Student: The target is a response regulator from Desulfocurvibacter africanus, apparently just its CheY-like receiver domain: MSDKPVCFVIEDEPIYVAIITEVLEKMNYQTVAAHSEKEAMSLLPRIDPALIVVDMHLHGRPRGLEIIRIIRGRSKRLGSVPIIGVSAADLCDLRPAGGNAEMNAFVSKLHLVQGLAEAVQKVA

The starting nanobody is: QVQLQESGGGLVQAGGSLRLSCAVSGILVSDSSLYWYRQAPGKQRELVAIILLKGKIEYADSAKGRFTISRDNTKNTVYLQMDNLKPEDTAVYYCNATFDFIEYWGQGTQVTVSS

A model of the two together, with the target as the first chain:
């Protein structure tokens, strides 16, 4: 129960939180979900995540890369935690010059179940 | 082999209703996570409604209160009841069933809502 590694999920839409939670729990994670950037920053000091899943858009805004950079800057441990970014089918608009250096994997919401499962196996 | 076939689309006036069906073969809807997506012209495909393995149902904000996802395990079929349709609901609607982390897609059915 409390022995499972924690995945921290940052996603504002309940429909996607539900899907992500089901996939991660089937892969033997427990989940803690934040539904906004503000909630994520409040919760982060109280958890020790082994994996983070971040929606690249929160409340319709492309906040994901900045949230990832903030998380990576919080400590040495968080600087190396696997982070998976999720978003609608095309993320060209969200990627910085030089690719996805801040995140360890990227998953399209069109193939969220299979893509997330594959990404977790790759990075964790 | 797994096959998903949508039906029930068509042309309907704003304020009307349609019921989409997705006949599934090769896997059981009772053992699957079930999804309806849609794709409007010029837009990305978006999630509309889900039934997860443990029976949890969720809707996108655009569908809440107007659409109802359901399934009939004896007919191995997934449904989307769409009420109070708006021109913005015009799209190709796709069903998806996911079994053992593998996603299976239908070919889609066109829904056109005229004002």
């Amino acid at each position: 129960m409390s022995d499972k590694p924690v995945c921290f999920v940052i996603e504002d839409e309940p429909i996607y939180v539900a899907i992500i939670t089901e996939v991660l729990e089937k892969m033997n994670y427990q989940t803690v979900a934040a539904h906004s950037e503000k909630e994520a920053m409040s919760l982060l000091p109280r958890i020790d995540p082994a994996l983070i899943v971040v929606d690249m858009h929160l409340h319709g805004r492309p906040r994901g890369l900045e949230i990832i950079r903030i998380i990576r800057g919080r400590s040495k441990r968080l600087g190396s935690v696997p982070i998976i970014g999720v978003s609608a089918a095309d993320l060209c608009d969200l990627r910085p010059a030089g690719g996805n250096a801040e995140m360890n994997a990227f998953v399209s919401k069109l193939h969220l179940v299979q893509g997330l499962a594959e990404a977790v196996q790759k990075v964790a | 082999q797994v096959q998903l076939q949508e039906s029930g689309g068509g042309l309907v006036q704003a304020g009307g209703s349609l019921r989409l069906s997705c006949a599934v073969s090769g896997i059981l809807v009772s053992d699957s996570s079930l999804y309806w997506y849609r794709q409007a012209p010029g837009k990305q495909r978006e999630l509309v409604a889900i039934i997860l393995l443990k029976g949890k149902i969720e809707y996108a904000d655009s569908a809440k209160g107007r659409f109802t996802i359901s399934r009939d395990n004896t007919k191995n079929t997934v449904y989307l009841q769409m009420d109070n349709l708006k021109p913005e609901d015009t799209a190709v609607y796709y069903c998806n069933a996911t079994f053992d982390f593998i996603e299976y897609w239908g070919q889609g059915t066109q829904v056109t809502v005229s004002s």

Where is the site?

Tutor: It spans the target's helix from Pro14 to Met27 and a loop and helix from Lys109 to Ala117. Numbering is sequential along each chain, not by an antibody scheme. All structures and outcomes here are model predictions, and experiments might disagree.

Student: Each trial swaps nanobody residues in the reference, the best design so far. Tyr35 in CDR1 rests on target Ile19. Does Y35E gain or lose predicted affinity?

Tutor: It loses affinity. Glu35 leaves Ile19 and only grazes target Val113. A carboxylate probably suits this hydrophobic surface poorly.

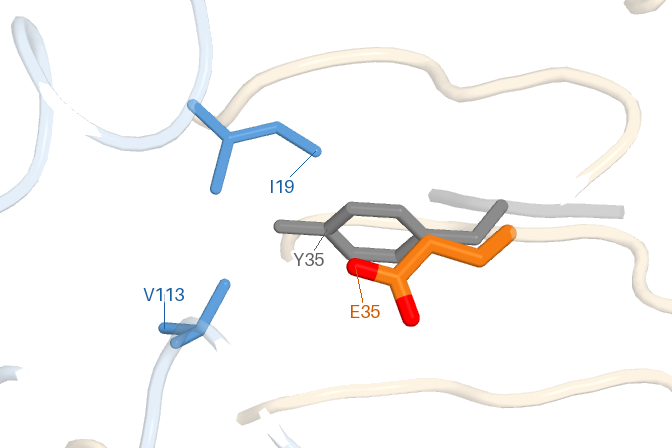
Y35E with target Ile19 and Val113; old side chains are gray, new ones orange and target residues blue. Throughout, dashed lines are the polar contacts of just the one model drawn; only those that persist from model to model count as bonds in the text.

Student: Leu52 in CDR2 covers target Ala18, Ile19 and Glu22. Glu103 in CDR3 hydrogen-bonds to target His111 and the backbone from Leu112 to Gln114. Is predicted binding preserved with L52F+E103R?

Tutor: No, it's greatly reduced, with no reliable docked arrangement. Arginine cannot accept those hydrogen bonds, and phenylalanine may crowd the helix, but either could be responsible.

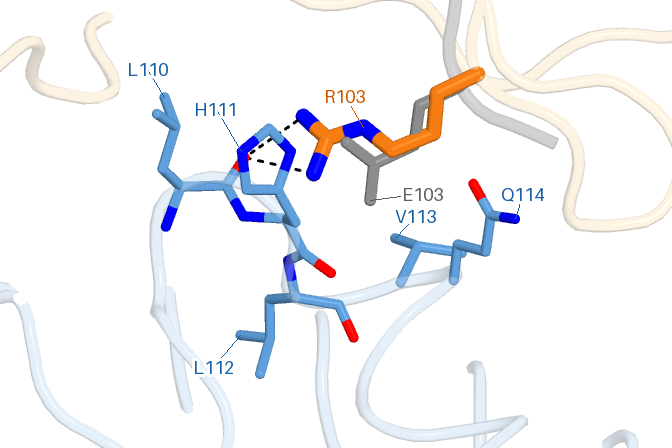
E103R with target His111 through Gln114.

Student: L52V+Y59F changes that leucine and Tyr59, which brushes target Ile15. Is it predicted to bind more tightly than the reference?

Tutor: No, less tightly. Val52 keeps Ala18 and Glu22 but loses Ile19, while Phe59 still brushes Ile15. These small shifts don't establish a cause.

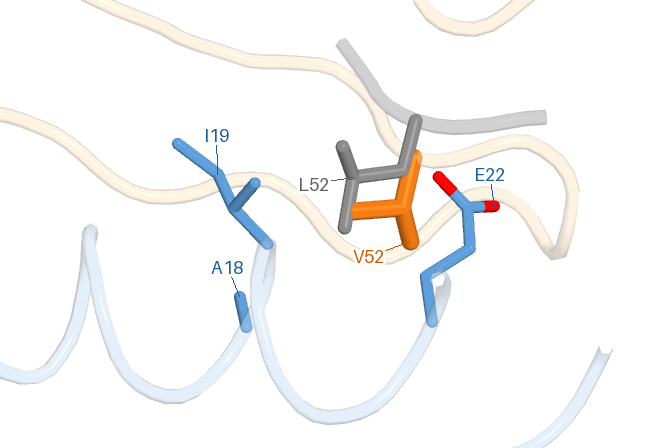
L52V with target Ala18, Ile19 and Glu22.

Student: Ser33 hydrogen-bonds to target Glu22, and Lys56 lies against target Ala18. Would S33I+K56W+Y59F leave predicted binding unaffected?

Tutor: No, it would drop sharply, leaving no dependable model of the complex. Losing the serine hydroxyl or adding a bulky tryptophan could each contribute.

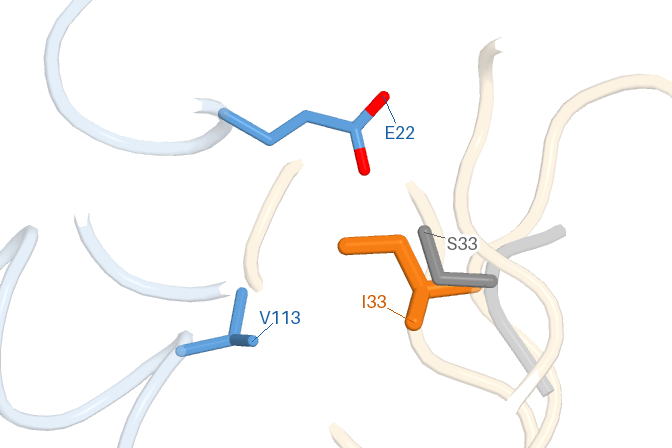
S33I with target Glu22 and Val113.

Student: Glu58 meets target Ile15, Asp100 grazes target Lys26, and Phe101 covers target Val23, Lys26 and Ala117. How would you classify predicted binding after E58D+D100T+F101Y?

Tutor: Decreased. The shorter Asp58 only skims Pro14 and Ile15, Thr100 makes no lasting contact, and Tyr101 loses Val23. Its hydroxyl may suit that nonpolar patch badly, though the swaps aren't separated.

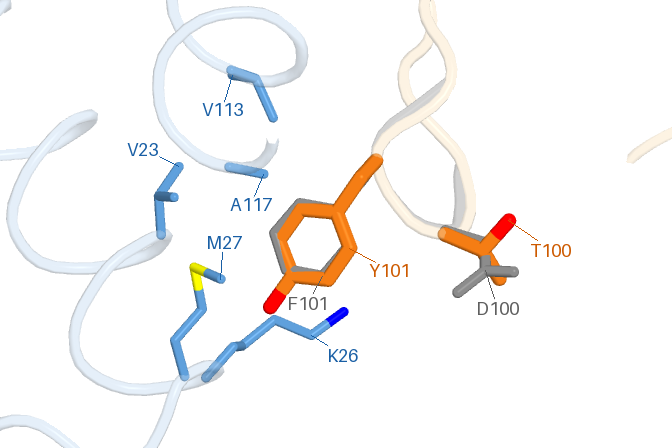
F101Y and D100T with target Val23, Lys26, Met27 and Ala117.

Student: L52G removes the side chain covering target Ala18, Ile19 and Glu22. Is predicted binding better, or not?

Tutor: Not better; about unchanged. Gly52 hardly reaches Glu22, but nanobody Ser33, Leu47 and Ile50 pick up packing against Glu22, Ile19 and Ala18 respectively, perhaps compensating. So lost leucine contacts alone don't explain the L52V+Y59F result.

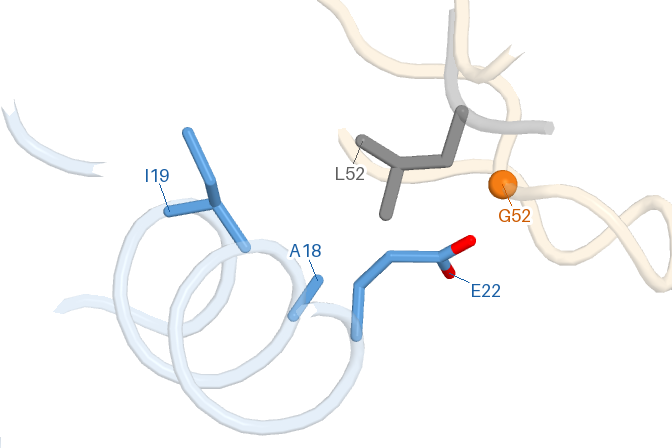
L52G with target Ala18, Ile19 and Glu22.

Student: Back to Tyr35, on target Ile19. Does Y35M gain or lose predicted affinity?

Tutor: Neither, so the reference stays. Met35 still lies against Ile19, suggesting that hydrophobic reach matters more than an aromatic ring.

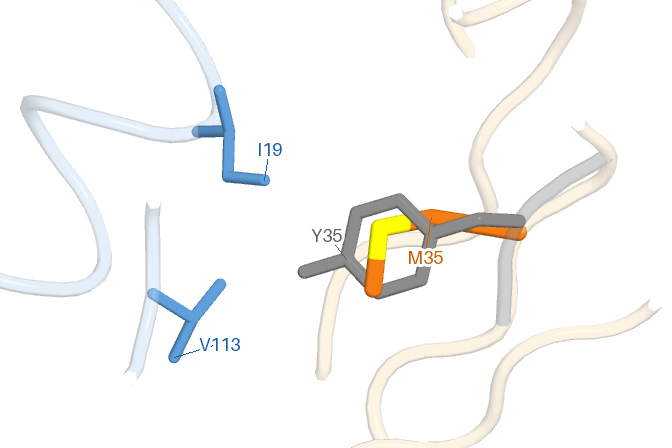
Y35M with target Ile19 and Val113.

Student: Leu53 in CDR2 leans on target Glu22 and hydrogen-bonds to it through the backbone. Is predicted binding preserved with L53E?

Tutor: Preserved and improved, making this the new reference. Glu53 keeps the backbone bond and adds a salt bridge to target Lys26, which apparently outweighs having Glu22's like charge nearby.

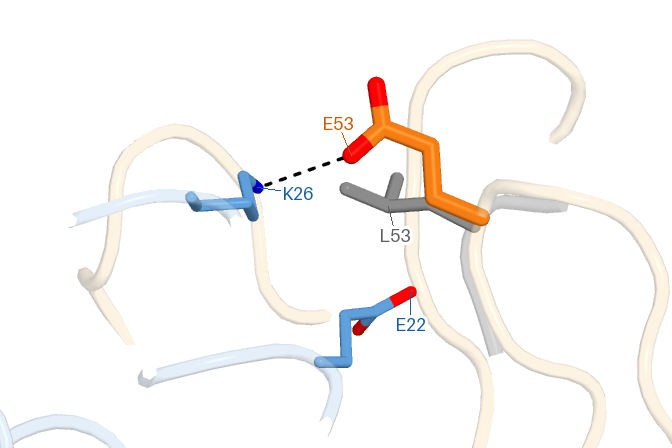
L53E with target Glu22 and Lys26.

Student: Ile50 sits on target Ile15 and Ile19, and Glu58 now on Pro14 and Ile15. Should I50G+E58V bind more tightly?

Tutor: No, less tightly, by prediction. Gly50 has no lasting contact, and Val58 keeps only Ile15. Uncovering the hydrophobic helix face is a plausible cost, to which both may contribute.

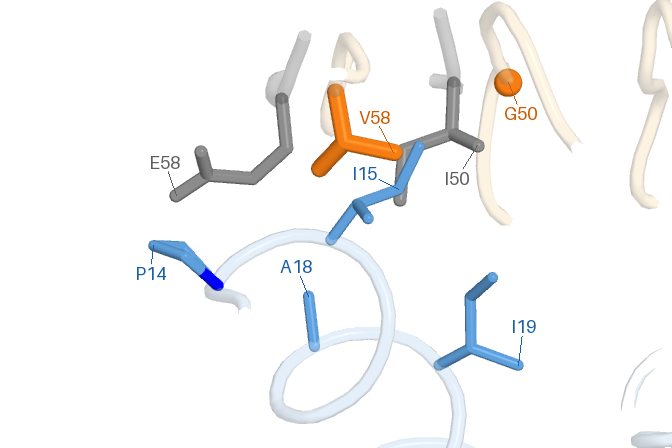
E58V and I50G with target Pro14, Ile15, Ala18 and Ile19.

Student: Glu53 pairs with target Lys26, Lys54 grazes target Glu22, and Asp100 now has no stable contact. Would E53Q+K54N+D100L leave predicted binding unaffected?

Tutor: Yes, essentially, and the reference stays. Gln53 hydrogen-bonds to Lys26 without repelling Glu22, while Asn54 and Leu100 add little. A neutral polar partner for Lys26 may suffice.

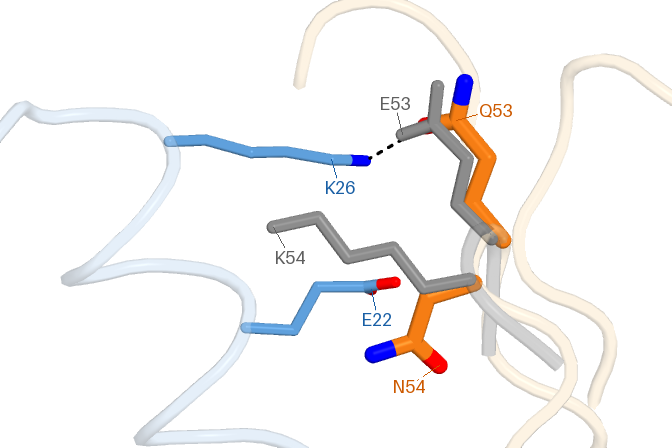
E53Q and K54N with target Glu22 and Lys26.

Student: Tyr35 covers target Ile19, and Phe101 now spans target Val23, Lys26, Met27 and Ala117. Classify predicted binding after Y35T+F101Y.

Tutor: Greatly decreased. Thr35 loses touch with the target, and Tyr101 gives up Val23 and Met27. Weakening two hydrophobic contact areas together may explain the size of the drop.

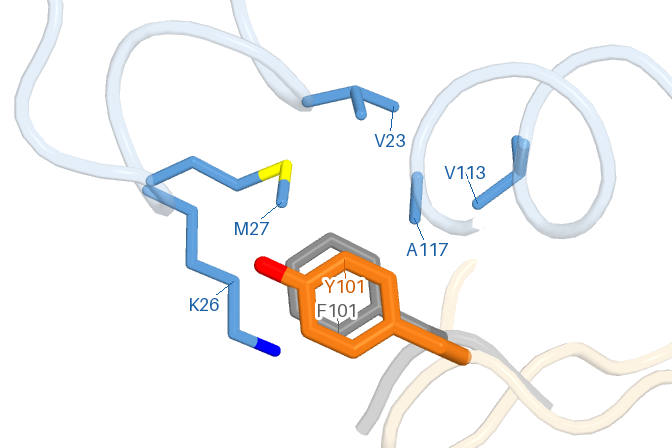
F101Y with target Val23, Lys26, Met27 and Ala117.

Student: Ser33 bonds to target Glu22, Asp100 stays clear, and Glu103 packs against target Val113 and bonds to the backbone there and at Gln114. Is predicted binding better after S33L+D100G+E103G?

Tutor: No, it's worse. Leu33 presses against Glu22 and Val113, while Gly100 and Gly103 merely brush Lys26 and Gln114 respectively. The added packing probably cannot replace the lost hydrogen bonds.

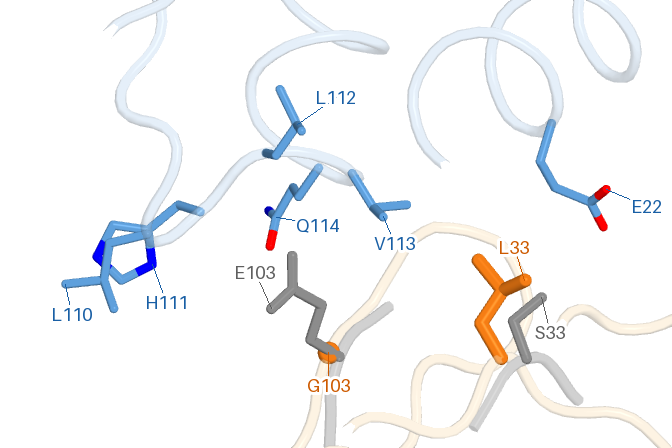
E103G and S33L with target Glu22 and His111 through Gln114.

Student: Gly55 in CDR2 has no regular contact with the target. Does G55N gain or lose predicted affinity?

Tutor: Neither, and it isn't kept. Asn55 also stays clear, which probably explains the tolerance.

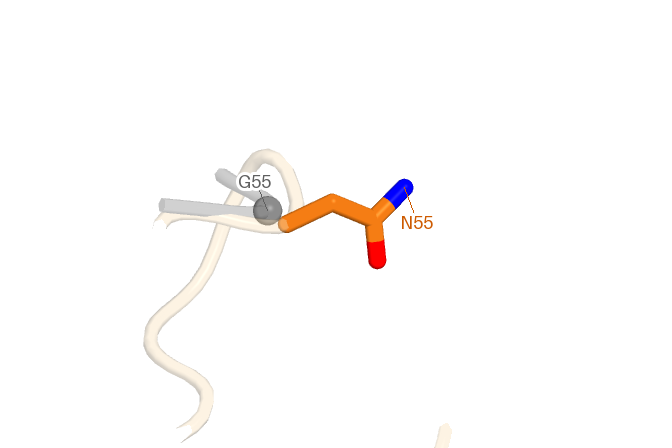
G55N, with no target residue close enough to draw.

Student: Neither Leu34 in CDR1 nor Asp100 in CDR3 steadily touches the target. Is predicted binding preserved with L34F+D100N?

Tutor: Preserved and improved, and both enter the reference. Neither new residue engages the target, though Glu103 trades its bond to Val113's backbone for one to His111. The contacts don't explain the gain; loop shape or reduced negative charge might.

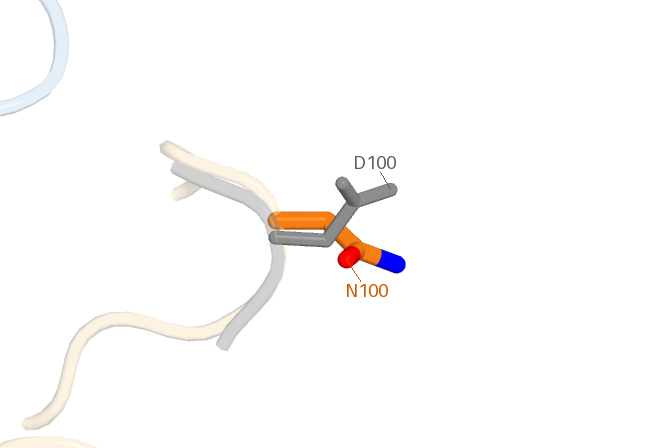
D100N, with no target residue near enough to show.

Student: Leu28 and Gly55 stand away from the target, while Thr98 in CDR3 meets target Val113. Is L28I+G55N+T98S predicted to bind more tightly?

Tutor: Yes, more tightly, so it becomes the reference. Ile28 and Asn55 remain clear, and Ser98 keeps Val113. Glu103 gives up its His111 bond, regaining its packing and backbone bond at Val113. The smaller serine may make room, but no single swap can be credited.

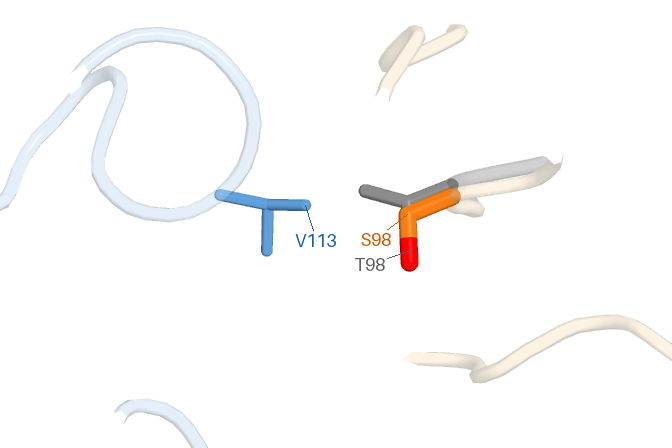
T98S with target Val113.

Student: Glu103 now lies against target His111 and Val113, bonding to the backbone of Val113 and Gln114. Would E103H leave predicted binding unaffected?

Tutor: No, it would drop. His103 keeps the packing but loses both backbone bonds. Backbone NH groups at a helix's start favor a carboxylate, which also fits the arginine and glycine trials.

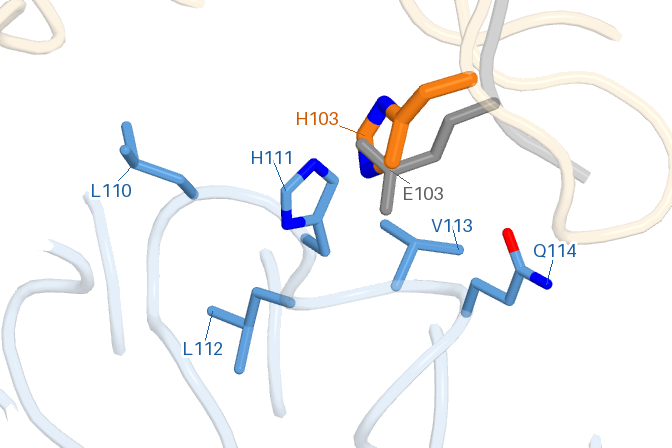
E103H with target His111 through Gln114.

Student: Which design is best overall?

Tutor: The one carrying L28I+L34F+L53E+G55N+T98S+D100N, predicted to bind far better than the start, with a confidently modelled interface: QVQLQESGGGLVQAGGSLRLSCAVSGIIVSDSSFYWYRQAPGKQRELVAIILEKNKIEYADSAKGRFTISRDNTKNTVYLQMDNLKPEDTAVYYCNASFNFIEYWGQGTQVTVSS

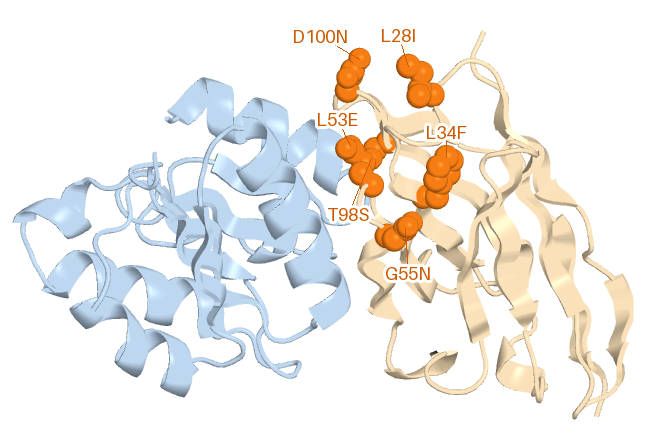
The final complex, target pale blue and nanobody pale orange, with changed side chains as orange spheres.

Student: What does this target want from a binder?

Tutor: The predictions favor hydrophobic cover for target Ile15, Tyr16 and Ile19, supplied by nanobody Leu47, Ile50 and tyrosine or methionine at 35, with Glu58 alongside. Phe101 suits the target patch of Val23, Met27 and Ala117. They also favor polar partners: Ser33 for target Glu22, glutamate or perhaps glutamine at 53 for target Lys26, and Glu103 for the backbone at target Val113 and Gln114, with a small residue at 98. Position 52 tolerates glycine, and 55 asparagine.

They argue against glutamate at 35 and replacing Glu103. Less certainly, since these swaps come only in combinations, they disfavor threonine at 35, bulk at 33 or 56, glycine at 50, valine or phenylalanine at 52, and tyrosine at 101.